Designing a minibinder against a TIGR03643 family protein

A tryptophan on a helix, with acidic residues close by and isoleucines, lysines and an arginine further along the chain, was the landmark of this site. The target was a TIGR03643 family protein from unclassified Pelagibacteraceae, possibly a single domain of it, and the binder was a helical protein of 94 residues.

Target sequence: MKFSVSEISDIIELAWDDQTDFSHITKLYNIDEGEVKKIMKKNIKRKSYEIWRKRIAQRSAQKTQLKGRAHG

Starting binder: SAVERLREAAEALLRDEEPSESAREDFADLRELALELLKEGEAGGEEESEVYVFLADVRAFLAARLGGKSREAERLKRRIERLLDRIVEVYERQ

The predicted pose of the binder on its target:
Amino acid sequence: MKFSVSEISDIIELAWDDQTDFSHITKLYNIDEGEVKKIMKKNIKRKSYEIWRKRIAQRSAQKTQLKGRAHG
Amino acid sequence: SAVERLREAAEALLRDEEPSESAREDFADLRELALELLKEGEAGGEEESEVYVFLADVRAFLAARLGGKSREAERLKRRIERLLDRIVEVYERQ
Repeated sequence: MKFSVSEISDIIELAWDDQTDFSHITKLYNIDEGEVKKIMKKNIKRKSYEIWRKRIAQRSAQKTQLKGRAHG
Repeated sequence: SAVERLREAAEALLRDEEPSESAREDFADLRELALELLKEGEAGGEEESEVYVFLADVRAFLAARLGGKSREAERLKRRIERLLDRIVEVYERQ
């Protein structure tokens, strides 16, 4: 699926946003997590992509821990 | 310079404490400045990631301000200011 330059920029920004998960991007652009990763890898520098991958893994782990600490 | 314009635009957005009808346009202008900086800069991937995190944080700040979440907005503002200082420092050296 092909996206405009502005749509690609929006996807990248949503992917970096701690408050936005992949389901939000999927709903807006009809792409899955694998497609988001592919877009990121193609459009940002390699080290930036590595930092992003680490950040989303940390985001996922943090969500799991916060689930056990609700309100607290 | 592009980085000076980015700083000025960001500081203007952060200065407002109430929701603004121009916020969407102001963010679009900020995004354009940031993307232009990435296009013309010779900074590495770590610096690029900081610019993207900066844009994401400004977007979150505007949403928090719109939703009346003052403590969250203030926390984001301080985080954005630190990122902005780092971005300015990096790109002024180029």

Every structure and binding effect described here was predicted by computer, not measured. Each mutant was made from the running best, initially the starting binder, and compared with it. All replacements were in the binder.

The first mutant was p.Glu48His+p.Leu55Phe. Glu48, on helix 3, lay against target Ile44, Lys45 and Ser48, hydrogen bonding to Ser48 and the Lys45 backbone, while Leu55 only grazed target Glu13. Predicted binding was reduced. No reliable pose emerged, and although histidine may have disrupted those hydrogen bonds, either replacement could have been responsible.

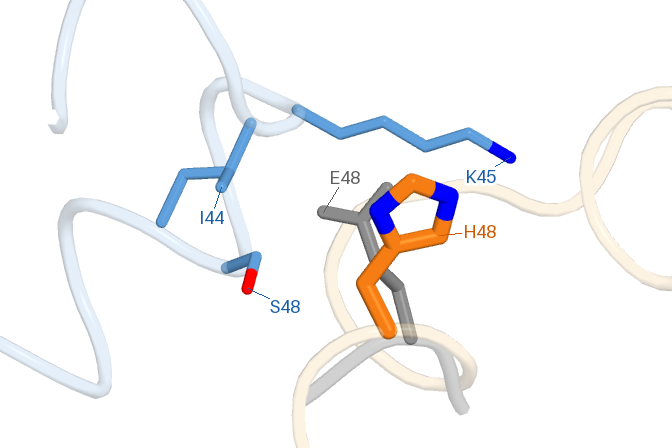
The p.Glu48His replacement overlaid on the earlier pose near target Ile44, Lys45 and Ser48, with the old side chain gray, the new one orange and target residues blue. Each close-up shows one of several predicted models, with close polar atoms joined by dashes; only those that persist from model to model count as bonds in the text.

In p.Ala56Tyr, a large ring replaced a helix 3 methyl group that rested on the target's tryptophan, Trp16, and on Asp17. This reduced predicted binding. The complex was uncertain, but there was probably too little room for tyrosine.

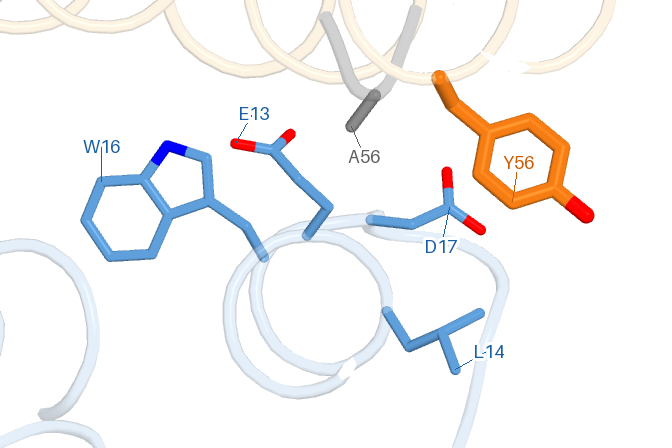
The p.Ala56Tyr replacement beside target Glu13, Leu14, Trp16 and Asp17.

The replacement p.Arg79Glu reversed a charge on helix 4, where arginine formed a salt bridge with target Asp18 but also sat near the positive target Arg55. Predicted binding fell, and the binder could not be placed with confidence. Facing Asp18 with another acid likely cost more than relieving the repulsion from Arg55 gained.

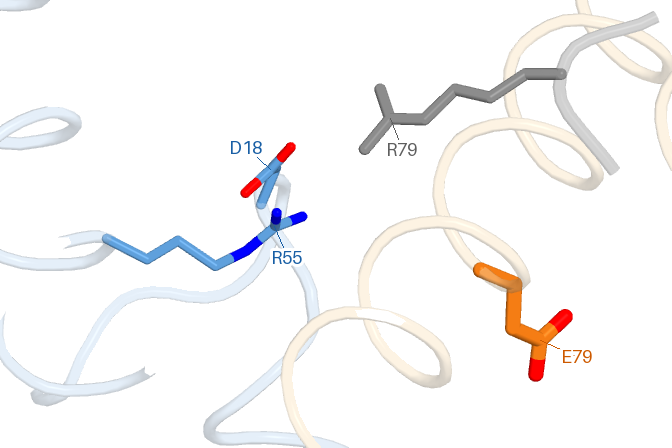
The p.Arg79Glu replacement overlaid on the earlier pose near target Asp18 and Arg55.

With p.Glu48Ser, the glutamate that hydrogen bonded to target Lys45 and Ser48 was changed alone. The result was reduced predicted binding, without a dependable pose. Serine can hydrogen bond too, but was presumably too short to reach the same partners.

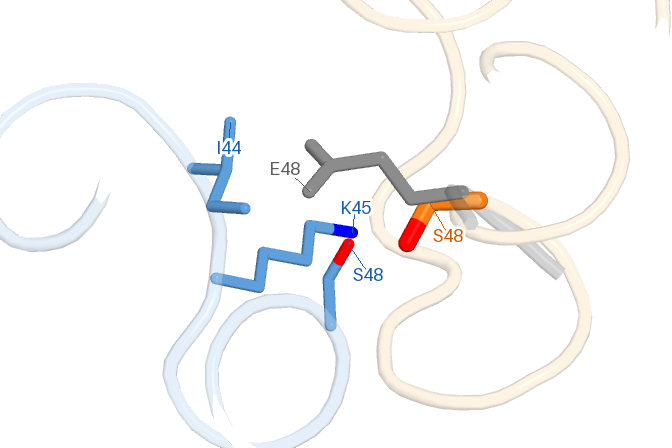
The p.Glu48Ser replacement overlaid on the earlier pose near target Ile44, Lys45 and Ser48.

Next came p.Tyr52Val, at a helix 3 position whose ring nestled against target Ile12, Trp16 and Ile44. Predicted binding was reduced and the docking was unclear. A small branched side chain probably could not span this hydrophobic patch.

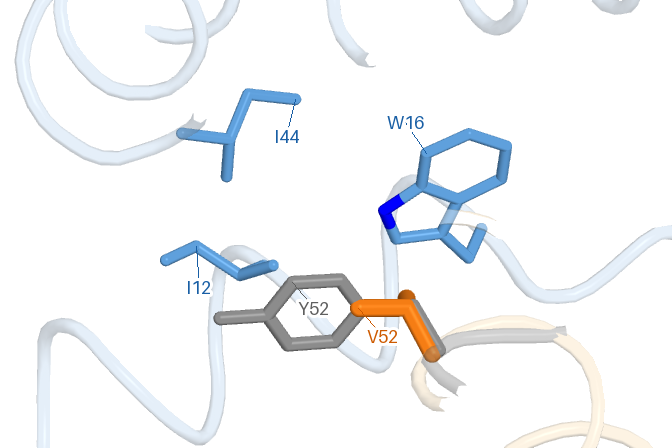
The p.Tyr52Val replacement overlaid on the earlier pose near target Ile12, Trp16 and Ile44.

The mutant p.Gly45Ala added a methyl group to a loop residue that only brushed target Lys45, Lys47, Ser48 and Ile51. Predicted binding was essentially unchanged, and the running best stayed. With no trustworthy pose, little could be concluded about how alanine fitted.

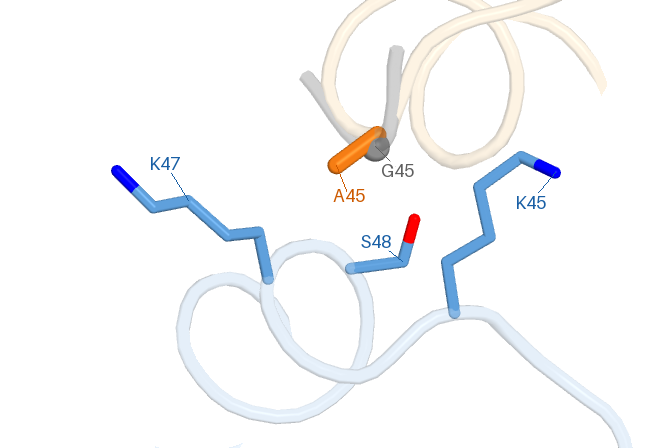
The p.Gly45Ala replacement beside target Lys45, Lys47 and Ser48.

In p.Glu46Leu+p.Glu72Tyr, the loop residue Glu46 had leaned on target Ile51, whereas Glu72 on helix 4 had no consistent partner. Predicted binding improved, and this became the running best. Tyr72 lay against target Gln19, while Leu46 made no lasting contact. Binder Glu42 and Glu47 gained salt bridges to target Lys45 and Lys47, respectively, and binder Ala43 lost its backbone hydrogen bond to Lys45. A resettled loop or the new tyrosine contact may have helped, but neither replacement was tested alone.

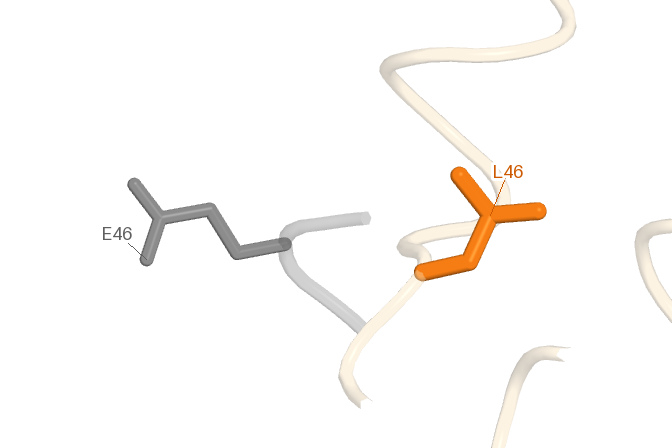
The p.Glu46Leu replacement with the old binder overlaid on the new pose, where no target residue was close enough to draw.

The replacement p.Tyr52Phe removed only the hydroxyl from the ring lying on target Ile12, Trp16 and Ile44. Predicted binding was greatly reduced in this background, and no convincing pose remained. The tyrosine's listed contacts did not explain so large an effect.

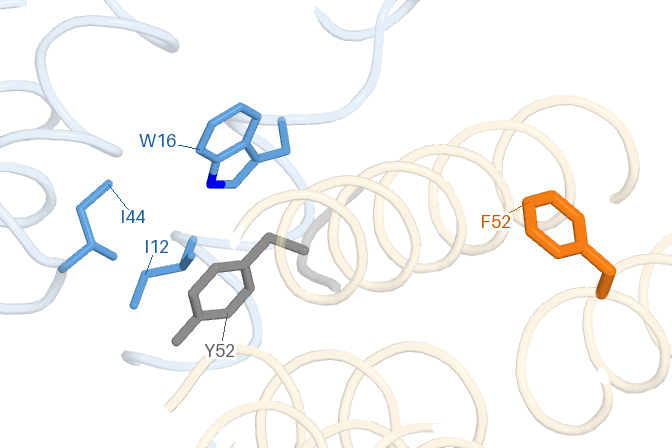
The p.Tyr52Phe replacement overlaid on the earlier pose near target Ile12, Trp16 and Ile44.

The pair p.Glu47Asn+p.Ala56Lys altered the loop glutamate bridged to target Lys47 and the alanine beside target Trp16 and Asp17. Predicted binding dropped sharply, leaving the complex ill defined. Asparagine gave up the charge and lysine may have been crowded, as tyrosine seemed to be, but the effects could not be separated.

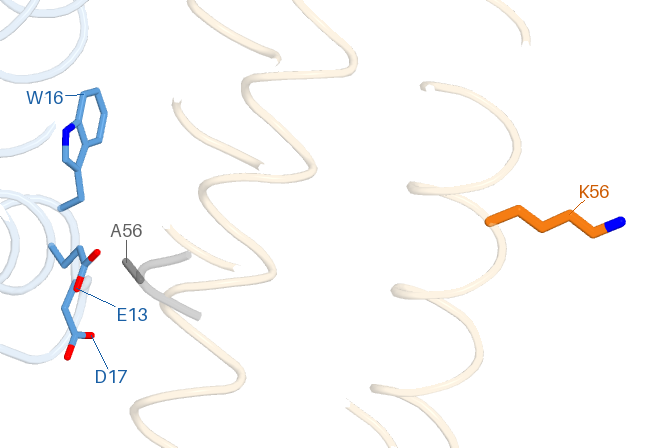
The p.Ala56Lys replacement overlaid on the earlier pose near target Glu13, Trp16 and Asp17.

In the running best, Leu55 on helix 3 rested against target Glu13, and p.Leu55Ile exchanged it for its isomer. Predicted binding was reduced. Ile55 had no stable target contact, binder Phe27 lost touch with Glu13, and binder Arg31 shifted to lie along Glu13 and hydrogen bond to target Ser9. Branching nearer the backbone apparently disturbed the local fit.

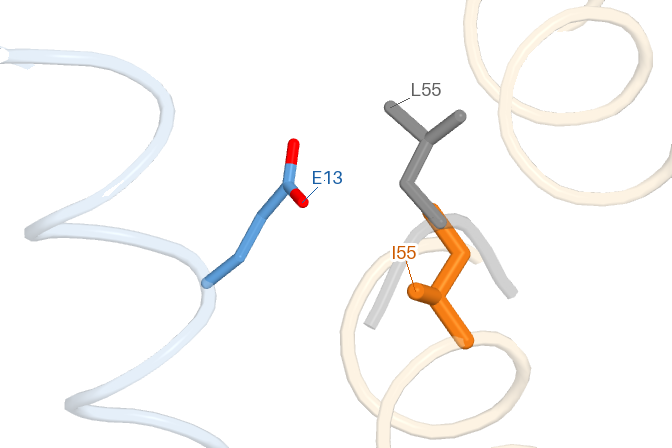
The p.Leu55Ile replacement beside target Glu13.

The same leucine, with its contact to target Glu13, was changed in p.Leu55Thr. A large reduction in predicted binding followed, with no reliable pose. Threonine branches like isoleucine but is smaller and polar, so it probably replaced even less of leucine's packing.

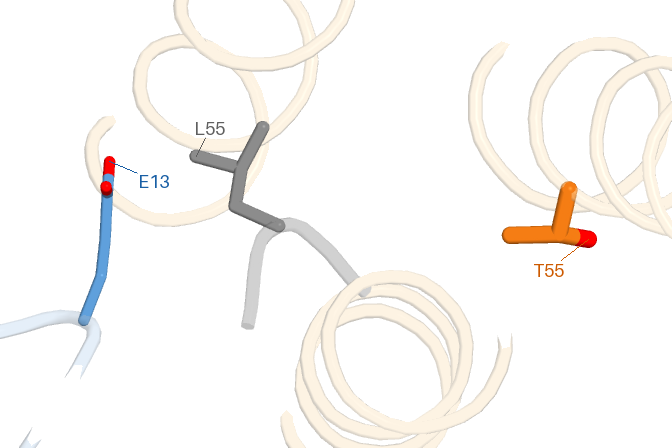
The p.Leu55Thr replacement overlaid on the earlier pose near target Glu13.

The mutant p.Arg31His+p.Leu55Arg changed that leucine along with Arg31 on helix 2, which touched target Ser9 and formed a salt bridge with Glu13. Predicted binding was much reduced, and the placement was doubtful. The new arginine apparently could not compensate for the old one, though either replacement may have done the damage.

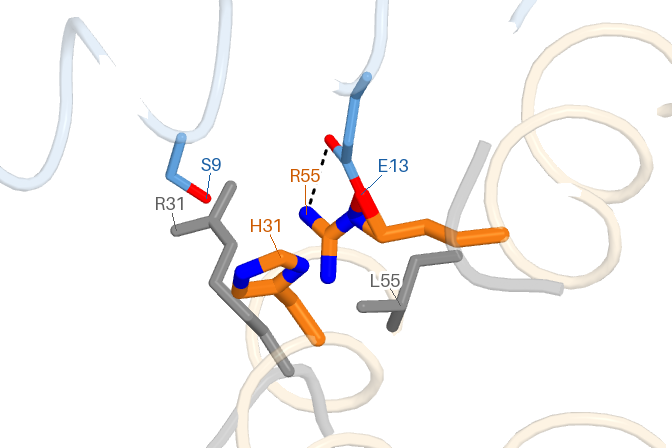
The p.Arg31His+p.Leu55Arg replacements beside target Ser9 and Glu13.

With p.Arg31Asn, the arginine contacting target Ser9 and Glu13 was replaced by itself. Here too predicted binding fell steeply and no firm pose was found. Short, neutral asparagine could not form the salt bridge, suggesting that reach and positive charge mattered.

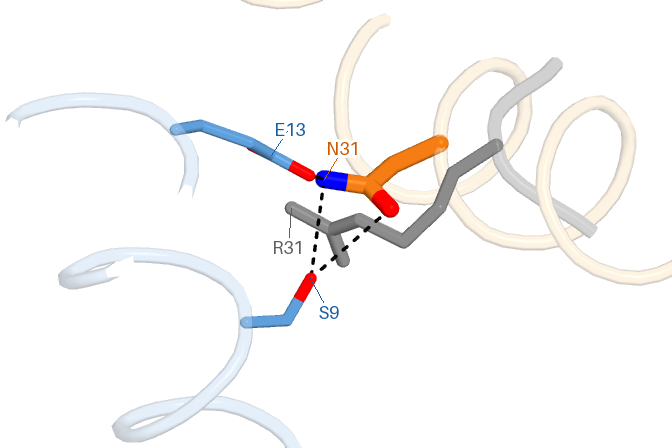
The p.Arg31Asn replacement beside target Ser9 and Glu13.

The replacement p.Val53Gln put a longer, polar side chain where a helix 3 valine touched target Trp16. Predicted binding was greatly improved, making this the running best. Gln53 still lay against Trp16 and added hydrogen bonds to it and to target Arg55. These likely outweighed the loss of binder Ser49's contact with target Ile51 and the approach of binder Asp57 to the similarly charged target Asp18.

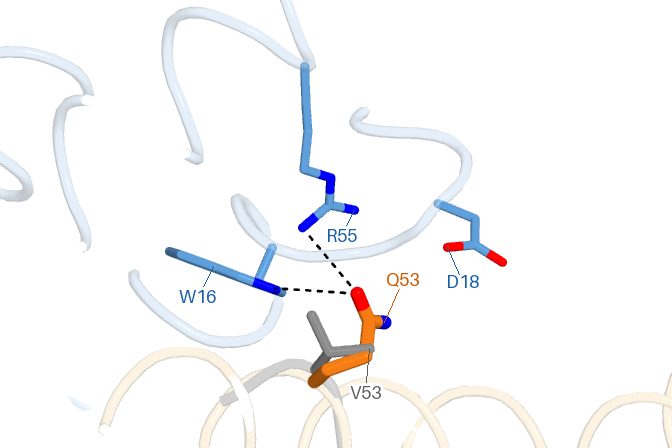
The p.Val53Gln replacement beside target Trp16, Asp18 and Arg55.

In p.Arg31Tyr+p.Arg59Tyr, both arginines had formed salt bridges with target Asp10 and Glu13, while Arg31 also touched target Ser9 and Arg59 touched target Leu14. Predicted binding was reduced by a wide margin, with no credible pose. Neutral rings probably left the acidic patch without partners, though each replacement's share was unknown.

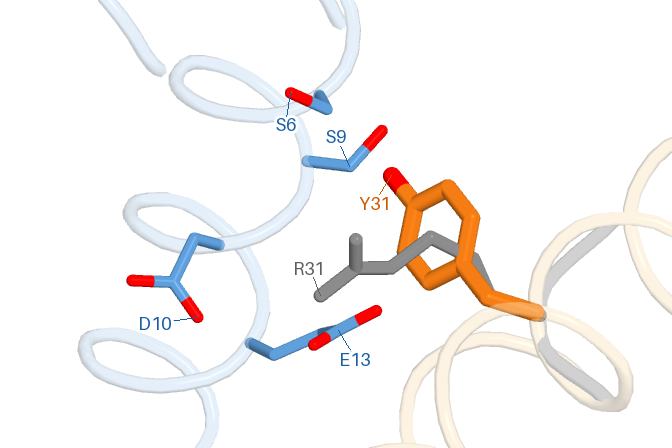
The p.Arg31Tyr replacement overlaid on the earlier pose near target Ser6, Ser9, Asp10 and Glu13.

Now with Gln53 alongside, p.Tyr52Phe again took the hydroxyl from the ring on target Ile12, Trp16 and Ile44. This time predicted binding improved, and the mutant became the running best. Phe52 kept the same partners, so the contacts did not explain the reversal. Gln53, the only difference between the backgrounds, may have anchored the helix enough for a purely hydrophobic ring to be favored.

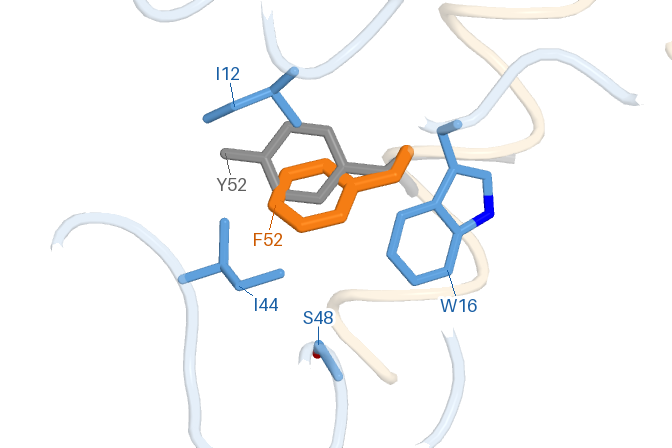
The p.Tyr52Phe replacement beside target Ile12, Trp16, Ile44 and Ser48.

The mutant p.Glu42Gly+p.Glu48Met removed the helix 2 salt bridge to target Lys45 and the glutamate that lay on target Ile44 and hydrogen bonded to the Lys45 backbone and Ser48. Predicted binding was strongly reduced, and the pose was uncertain. Neither new side chain could supply those polar contacts, and glycine may also have loosened the helix.

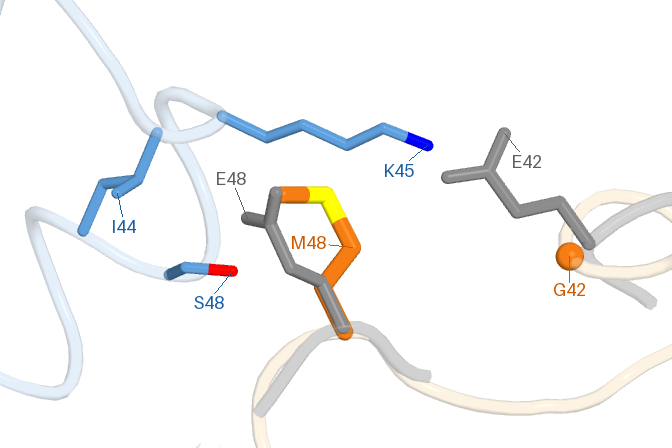
The p.Glu48Met replacement from p.Glu42Gly+p.Glu48Met, overlaid on the earlier pose near target Ile44, Lys45 and Ser48.

The best design overall carried p.Glu46Leu+p.Tyr52Phe+p.Val53Gln+p.Glu72Tyr. Its predicted binding was greatly improved over the start, and its interface was modelled with confidence.

Final binder: SAVERLREAAEALLRDEEPSESAREDFADLRELALELLKEGEAGGLEESEVFQFLADVRAFLAARLGGKSRYAERLKRRIERLLDRIVEVYERQ

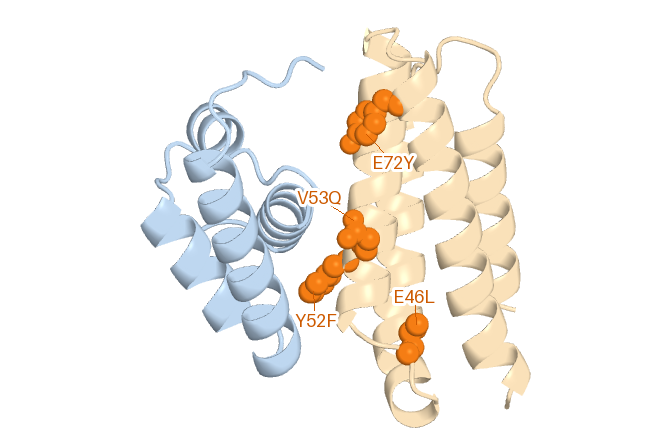
The final complex, with the target pale blue, the binder pale orange and side chains that differ from the start as orange spheres.

The predictions favored a binder built around target Trp16. That meant an aromatic ring at binder position 52 covering target Ile12, Trp16 and Ile44, a glutamine at 53 that both touched and hydrogen bonded to Trp16, and a small alanine at 56. Phenylalanine was preferred to tyrosine at 52 only once Gln53 was present.

Around this center, the predictions favored complementary charge: binder Arg31 and Arg59 facing target Asp10 and Glu13, binder Arg79 facing target Asp18, and binder Glu42 and Glu47 facing target Lys45 and Lys47. The support for Arg59, Glu42 and Glu47 came only from modelled contacts and double mutants. Binder Glu48 suited the target's Lys45 backbone and Ser48, and binder Leu55 suited target Glu13. The changes to avoid were shortening the side chain at 48, losing the ring at 52, branching near the backbone at 55, adding bulk at 56, and removing or reversing the charges that paired with the target.